# Reading an antibody interface with a ubiquitin-like domain

The starting design is an antibody Fv that sits across a helix and neighbouring loops of a ubiquitin-like domain from Hexamita inflata. All structures and binding effects here are computed; none is measured.

Target: MTQNTRPTNQRAYDPTFSGNIIKIKINTIDLDTKDGFTAYKLRQMIVFTFHLICKPNSFDVYFEDQLLSDTLLTLADYGISNGSSLTLKYKK

Starting design: VH: QVQLQESGPGLVAPSQSLSITCTVSGFSLRISTVNWVRQPPGKGLEWLGMIKHNGSASYNSALKSRLSISKDNSKSQVFLKMNSLHTDDTARYYCARLNEVDGSYWGQGTTVTVSS VL: DIVLTQSPASLSASVGETVTITCRASGNIGKFLAWYQQKQGKSPQLLVYYAKFLVDGVPSRFSGSGSGTQYSLKINSLQPDDFGSYYCQHIDRRPFTFGGGTKLEIK

This is the structural model for those sequences.
């Protein structure tokens, strides 16, 4: 997976989306998001914000070794909050 | 492999309650969501609700007062209950995994007819 | 709740034609839109996720597009296997509503 820029332009501040604005890290790179977003939305935000040249299903996302395997659960459902660090790993 | 199968009553009288069981395999209800969708004959799909990993549920706003979704993680079963049935509730009822990045997985559905 | 309005409700087309069906959302859904195909007597099948990505195995003659409140599914070079009903669904926020459907009939 190619990652070519850092993500500073996000819709985390759109008031029509529920949840608290949080700052998280994806492989050490900051991302503003909301804890009310689903893991489905997070995957799209990662692809868009990092300008990746891949489908959103090309990688796995982990929080504290927990795979975010169900994309309809929210970040808060996984226990993700402000300051959380997530790991993005490409699928083989 | 992910599989879902619905089992329901077939024929139910108006004003009674509907109960449908979705039996799942190939994934754990402890870490997953399951959705319910219905389709009246010759009509479109209607999302009914979803149950989360932790047992909390959300519902279609128009039907919320009549719906209850619950599960038994150890039996790999999800339950849909609908009270106060009308003939308009006649439909094919599906349970589904709508985890869109991996595709979707649907049961074959079960037909429920509400008729006196 | 977000209402999805599909158009047309039905259409007829010949094999080899190109058709476009649309889905309009009552509010911005941020490309969190899916397209499903349902053949008569079968369960729905996902074709498109995130408005534009094809599920593995879906022919490239299908394409999805759109943003904000306006979305489209285009089918180039219609084949006999393509007839059936098509539904959009959003998963932007609960409830995860479906559009009313488009019935595609082959002439």
């Amino acid at each position: 997976m190619t990652q070519n820029t850092r993500p500073t332009n996000q819709r985390a501040y759109d008031p029509t989306f529920s949840g608290n604005i949080i700052k998280i890290k994806i492989n050490t790179i900051d991302l503003d998001t909301k804890d009310g977003f689903t893991a489905y939305k997070l995957r799209q935000m990662i692809v868009f914000t990092f300008h990746l040249i891949c489908k959103p299903n090309s990688f796995d996302v982990y929080f504290e070794d927990q795979l975010l395997s169900d994309t309809l659960l929210t970040l808060a459902d996984y226990g993700i909050s402000n300051g959380s660090s997530l790991t993005l790993k490409y699928k083989k | 492999q992910v599989q879902l199968q619905e089992s329901g009553p077939g024929l139910v009288a108006p004003s009674q309650s509907l109960s449908i069981t979705c039996t799942v395999s190939g994934f754990s209800l402890r870490i997953s969501t399951v959705n319910w969708v219905r389709q009246p004959p010759g009509k479109g799909l209607e999302w009914l609700g979803m149950i989360k990993h932790n047992g909390s549920a959300s519902y279609n706003s128009a039907l919320k007062s009549r719906l209850s979704i619950s599960k038994d993680n150890s039996k790999s079963q999800v339950f849909l209950k609908m009270n106060s049935l009308h003939t308009d509730d006649t439909a094919r009822y599906y349970c589904a995994r709508l985890n869109e990045v991996d595709g979707s997985y649907w049961g074959q559905g079960t037909t429920v007819t509400v008729s006196s | 709740d977000i209402v999805l309005t599909q158009s047309p409700a039905s259409l007829s087309a010949s094999v080899g034609e190109t058709v476009t069906i649309t889905c309009r959302a009552s509010g911005n859904i941020g490309k969190f839109l899916a397209w499903y195909q349902q053949k008569q007597g079968k369960s729905p099948q996902l074709l498109v996720y995130y408005a534009k990505f094809l599920v593995d195995g879906v022919p490239s003659r299908f394409s999805g597009s759109g943003s904000g409140t306006q979305y489209s599914l285009k089918i180039n070079s219609l084949q006999p296997d393509d007839f059936g009903s098509y539904y959009c669904q959003h998963i932007d926020r609960r409830p995860f509503t479906f559009g009313g459907g488009t019935k595609l009939e082959i002439k």

HC and LC mark the binder's heavy and light chains, each numbered sequentially. Residues without a chain label belong to the target.

The heavy chain meets the loop from D70 to L73, with salt bridges from HC R97 to D70 and HC K52 to nearby D77. The light chain lies against the helix bearing Y40, K41 and Q44 and reaches the K55 to N57 loop. Each variant is built on, and compared with, the running best.

## The N57 and D70 loops

Problem: What does HC V101P + LC Y49S do to the starting design?

Solution: The predicted effect is positive, and this variant becomes the running best. In CDR-H3, proline keeps the backbone hydrogen bond to N57 but trades valine's packing against Y40, R43 and N57 for T71. The framework serine gives up tyrosine's contacts with P56 and N57. Proline may stiffen the loop usefully, though neither mutation is tested alone.

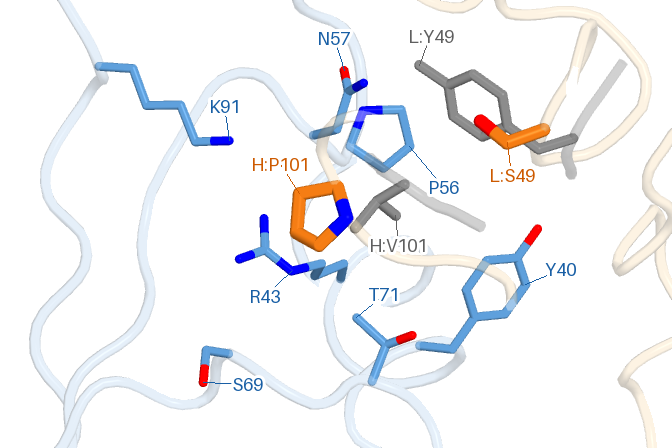
HC V101P + LC Y49S near Y40, P56, N57 and T71, with old side chains gray, new ones orange and target residues blue. Dashes in these pictures mark polar contacts in a single prediction; a bond that most other predictions lack is treated as absent in the text.

Problem: How does HC N99R + LC F53M fare?

Solution: It is less likely to bind, by the model. In CDR-H3, a backbone hydrogen bond to T71 gives way to an arginine bond with the S69 backbone. Methionine in CDR-L2 keeps phenylalanine's contacts with K55 and P56. The pose shifts and LC Y50 loses its hydrogen bonds to Y40, perhaps because arginine needs more room.

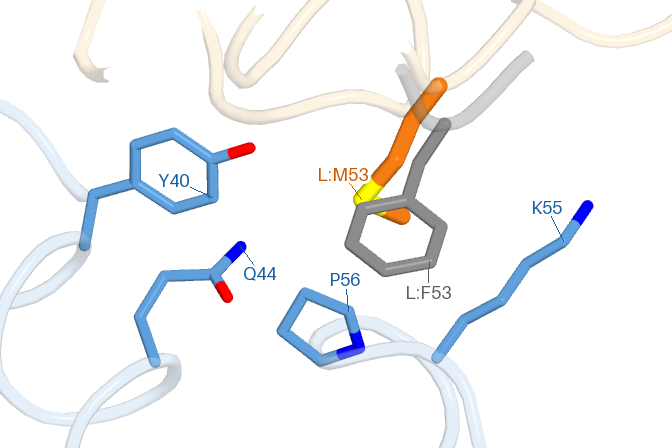
LC F53M beside K55 and P56.

## Around L72 and the Y40 helix

Problem: What follows from HC N35T + HC K52R + LC I91E?

Solution: It is predicted to diminish binding sharply, and no reliable pose emerges. Previously, HC N35 grazes L72, HC K52 pairs with D77, and LC I91 rests against Y40. Putting a carboxylate in that last, nonpolar contact could be costly, but the mutations cannot be separated.

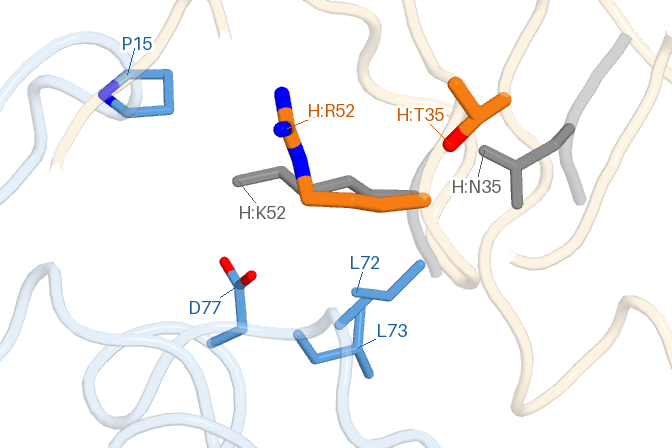
HC K52R + HC N35T near L72, L73 and D77.

Problem: What about LC F32I + LC F96R?

Solution: The predicted effect is strongly negative, and the model cannot place the binder with confidence. The replaced rings cover Y40, K41 and Q44 from CDR-L1, and L72 from CDR-L3. Arginine is plausibly a poor partner for that leucine.

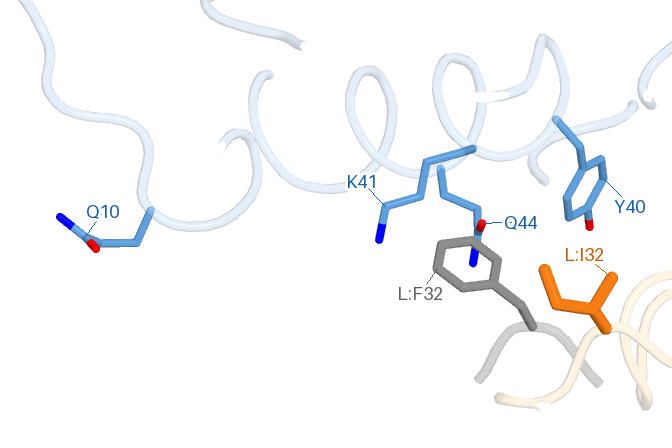
LC F32I near Y40, K41 and Q44.

Problem: How does HC S32Y + LC G30R + LC Y50K compare?

Solution: It is far less likely to bind, by the model, and its pose is uncertain. HC S32 and LC G30 make little contact beforehand, whereas LC Y50 in CDR-L2 hydrogen-bonds to Y40 and nestles among Y40, Q44 and P56. Losing that ring may hurt, as may adding positive charge near R11 and K41.

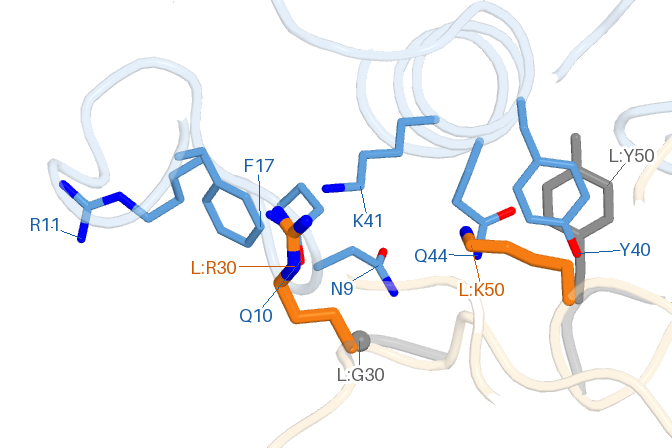
LC Y50K + LC G30R near R11, Y40, K41 and Q44, with the variant laid onto the earlier pose.

Problem: What results from HC T33G + LC Y50E + LC I91V?

Solution: The predicted effect is large and negative. Glycine in CDR-H1 keeps the backbone bond to D70 but loses threonine's side-chain bond and its packing with D70, L72 and L73. Glutamate hydrogen-bonds to Y40 and Q44 but no longer reaches P56, while valine touches L72 instead of Y40. The new polar bonds apparently cannot repay the lost surface.

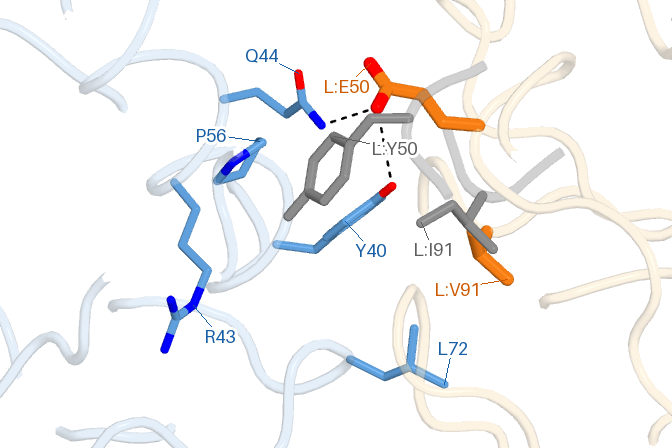
LC Y50E + LC I91V near Y40, Q44, P56 and L72.

## The rim, from F17 to P56

Problem: What does LC S49Y + LC R93Y do?

Solution: It is predicted to diminish binding. The restored LC Y49 regains P56 and N57, but tyrosine in CDR-L3 only skims R11, D14 and F17, where arginine lay against F17. The pose shifts and LC D92 loses its salt bridge and backbone bond to K41, which may outweigh the gain.

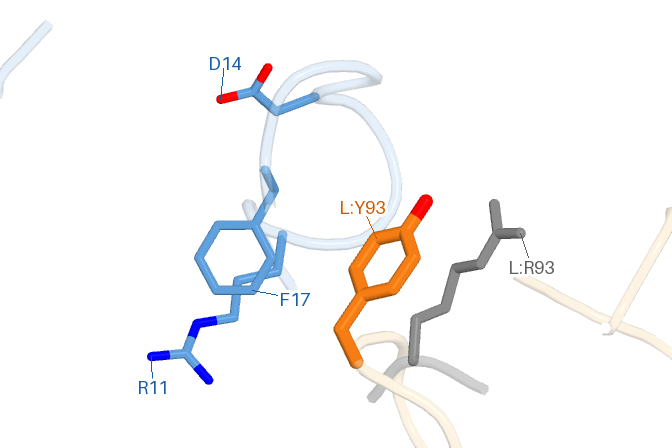
LC R93Y near R11, D14 and F17, with the old binder laid onto the new pose.

Problem: How does HC T33H + LC G30D + LC F53P perform?

Solution: Binding becomes much less likely, by the model, with no dependable pose. Histidine may be too bulky for threonine's place among D70, L72 and L73. Proline removes the ring lying on K55 and P56 and could distort CDR-L2. LC G30 has no steady contact to lose.

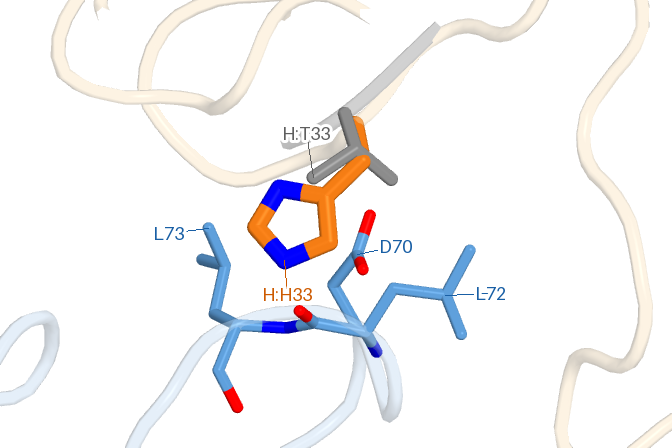
HC T33H near D70, L72 and L73, with the variant laid onto the earlier pose.

Problem: What is the effect of LC F32D + LC F53Y?

Solution: It is predicted to boost binding, and both mutations join the running best. Where phenylalanine simply leans on the helix, aspartate stays against Y40, forms a salt bridge with K41 and hydrogen-bonds to Q44. Tyrosine preserves the K55 and P56 contacts, and LC R93 gains a bond to T16. Matching the lysine's charge is a plausible, though unisolated, cause.

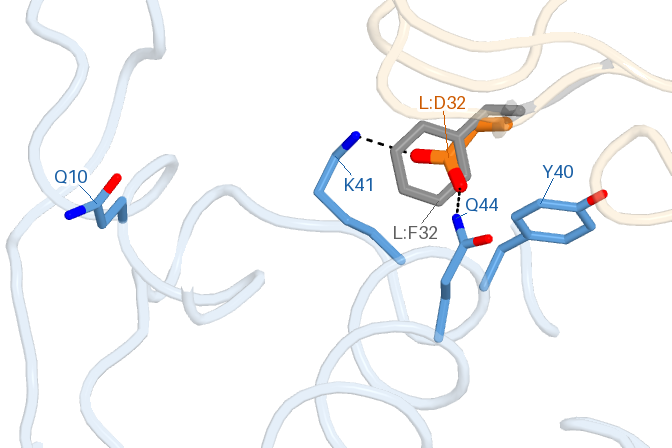
LC F32D beside Y40, K41 and Q44.

## From D77 across to N57

Problem: What happens with HC K52R + LC Y53K?

Solution: The predicted effect is severely negative, leaving the binder's placement unresolved. Arginine keeps the charge that pairs with D77 but brings a broader tip to CDR-H2. Lysine replaces a ring with a positive charge beside K55, inviting repulsion. Both variants carrying HC K52R fare badly in prediction, but both carry other mutations.

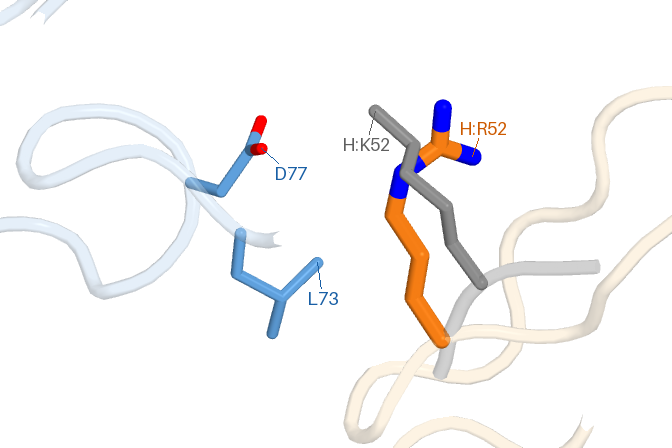
HC K52R beside L73 and D77.

Problem: How does LC S49A + LC Y50N compare?

Solution: It is less likely to bind, by the model. Alanine, like serine, makes only glancing contact. Asparagine retains some contact with Y40 and Q44 but loses P56 and the bond to the Y40 backbone. Tyrosine's reach seems to matter here.

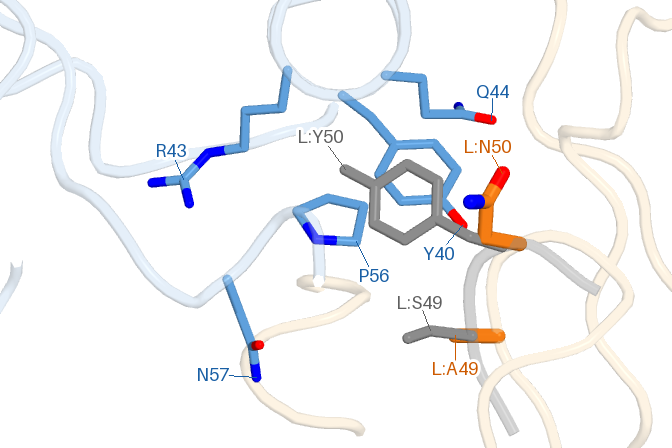
LC Y50N + LC S49A near Y40, Q44, P56 and N57.

Problem: What comes of HC T33V + HC E100D?

Solution: The predicted effect is negative. Valine resembles threonine in shape, keeps the backbone bond to D70 and adds contact with L72, but it has no hydroxyl to offer D70. Aspartate in CDR-H3 loses glutamate's faint contacts with S69 and T71, and HC M50 slips off L72. The missing hydroxyl is a reasonable suspect.

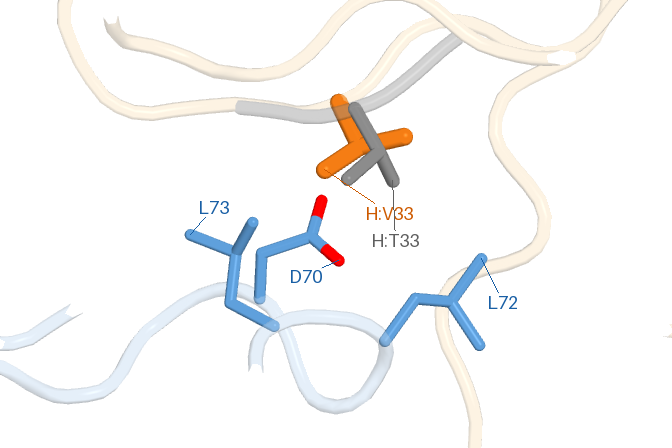
HC T33V among D70, L72 and L73.

Problem: What does HC K52E + LC S49G do?

Solution: It is predicted to diminish binding greatly, and no trustworthy pose is found. Glutamate replaces the lysine paired with D77, while glycine removes a serine that only brushes Y40 and N57. Charge repulsion or a looser framework could contribute, but neither is established.

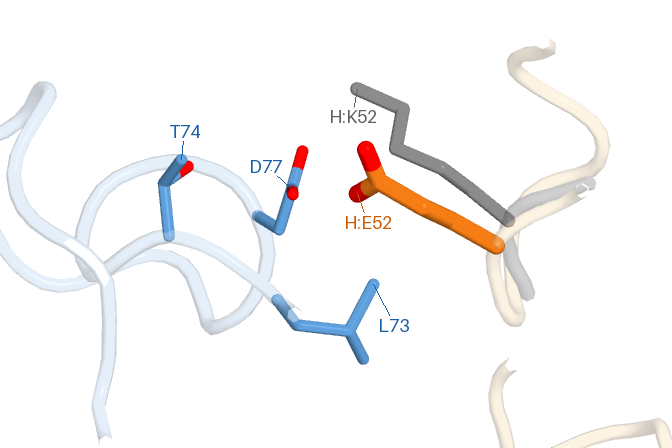
HC K52E near L73, T74 and D77, with the variant laid onto the earlier pose.

Problem: And HC K52D + HC R97Y + LC I29T?

Solution: Predicted binding is essentially unchanged, so the running best stays. Aspartate puts a like charge near D77, tyrosine forfeits the D70 salt bridge, and LC position 29 still only grazes R11. HC N99 gains hydrogen bonds to D70 and the T71 backbone, which may compensate. Charge reversal at HC position 52 therefore cannot, by itself, explain the previous result.

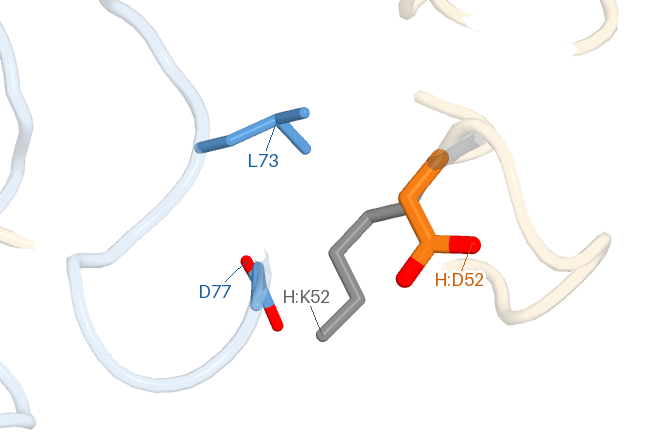
HC K52D beside L73 and D77.

Problem: How does HC N99S + LC K31H + LC S49Y fare?

Solution: It is more likely to bind, by the model, and becomes the running best. Serine gives up asparagine's Y40 contact but hydrogen-bonds to D70 and adds a backbone-to-backbone bond with T71, suggesting that a small residue fits closely. Histidine in CDR-L1 settles against Q44, which lysine only brushed, and LC Y49 again bonds to N57. HC R97 loses its D70 salt bridge. No single mutation can claim the gain.

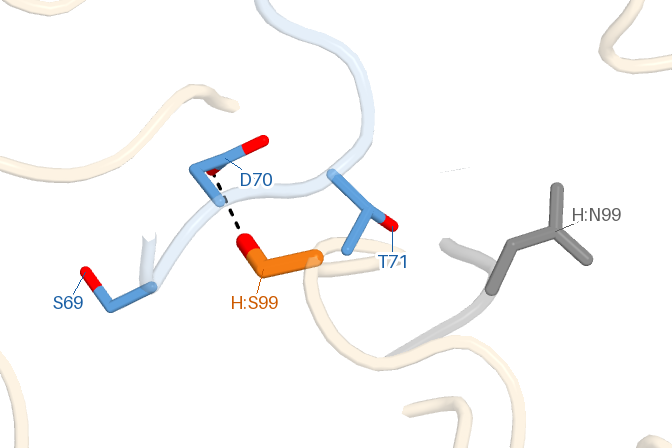
HC N99S near S69, D70 and T71, with the old binder laid onto the new pose.

## The whole interface

The best design overall carries HC N99S + HC V101P + LC K31H + LC F32D + LC F53Y, with LC Y49 restored. By the model, it is far more likely to bind than the start, and its interface is confidently placed.

Final design: VH: QVQLQESGPGLVAPSQSLSITCTVSGFSLRISTVNWVRQPPGKGLEWLGMIKHNGSASYNSALKSRLSISKDNSKSQVFLKMNSLHTDDTARYYCARLSEPDGSYWGQGTTVTVSS VL: DIVLTQSPASLSASVGETVTITCRASGNIGHDLAWYQQKQGKSPQLLVYYAKYLVDGVPSRFSGSGSGTQYSLKINSLQPDDFGSYYCQHIDRRPFTFGGGTKLEIK

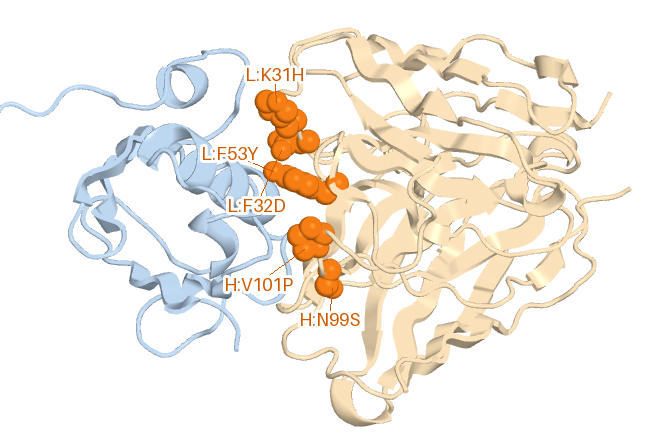
The final complex, with the target pale blue, the binder pale orange and side chains that differ from the start as orange spheres.

Because mutations come in groups, each preference is an inference. On the helix, the predictions favor LC Y50 spanning Y40, Q44 and P56, acidic LC D32 and LC D92 facing K41, and LC H31 against Q44. They favor an aromatic ring at LC position 53 over K55 and P56.

At D70, they favor small hydroxyl-bearing side chains, HC T33 and HC S99, with HC P101 against Y40 and T71. Nonpolar HC M50 and LC F96 suit L72, as LC I91 suits Y40. HC K52 pairs with D77, although that salt bridge appears dispensable in one setting.

The predictions discourage replacing LC Y50 or HC T33, putting charges into the nonpolar contacts at LC positions 91 and 96, and placing lysine opposite K55.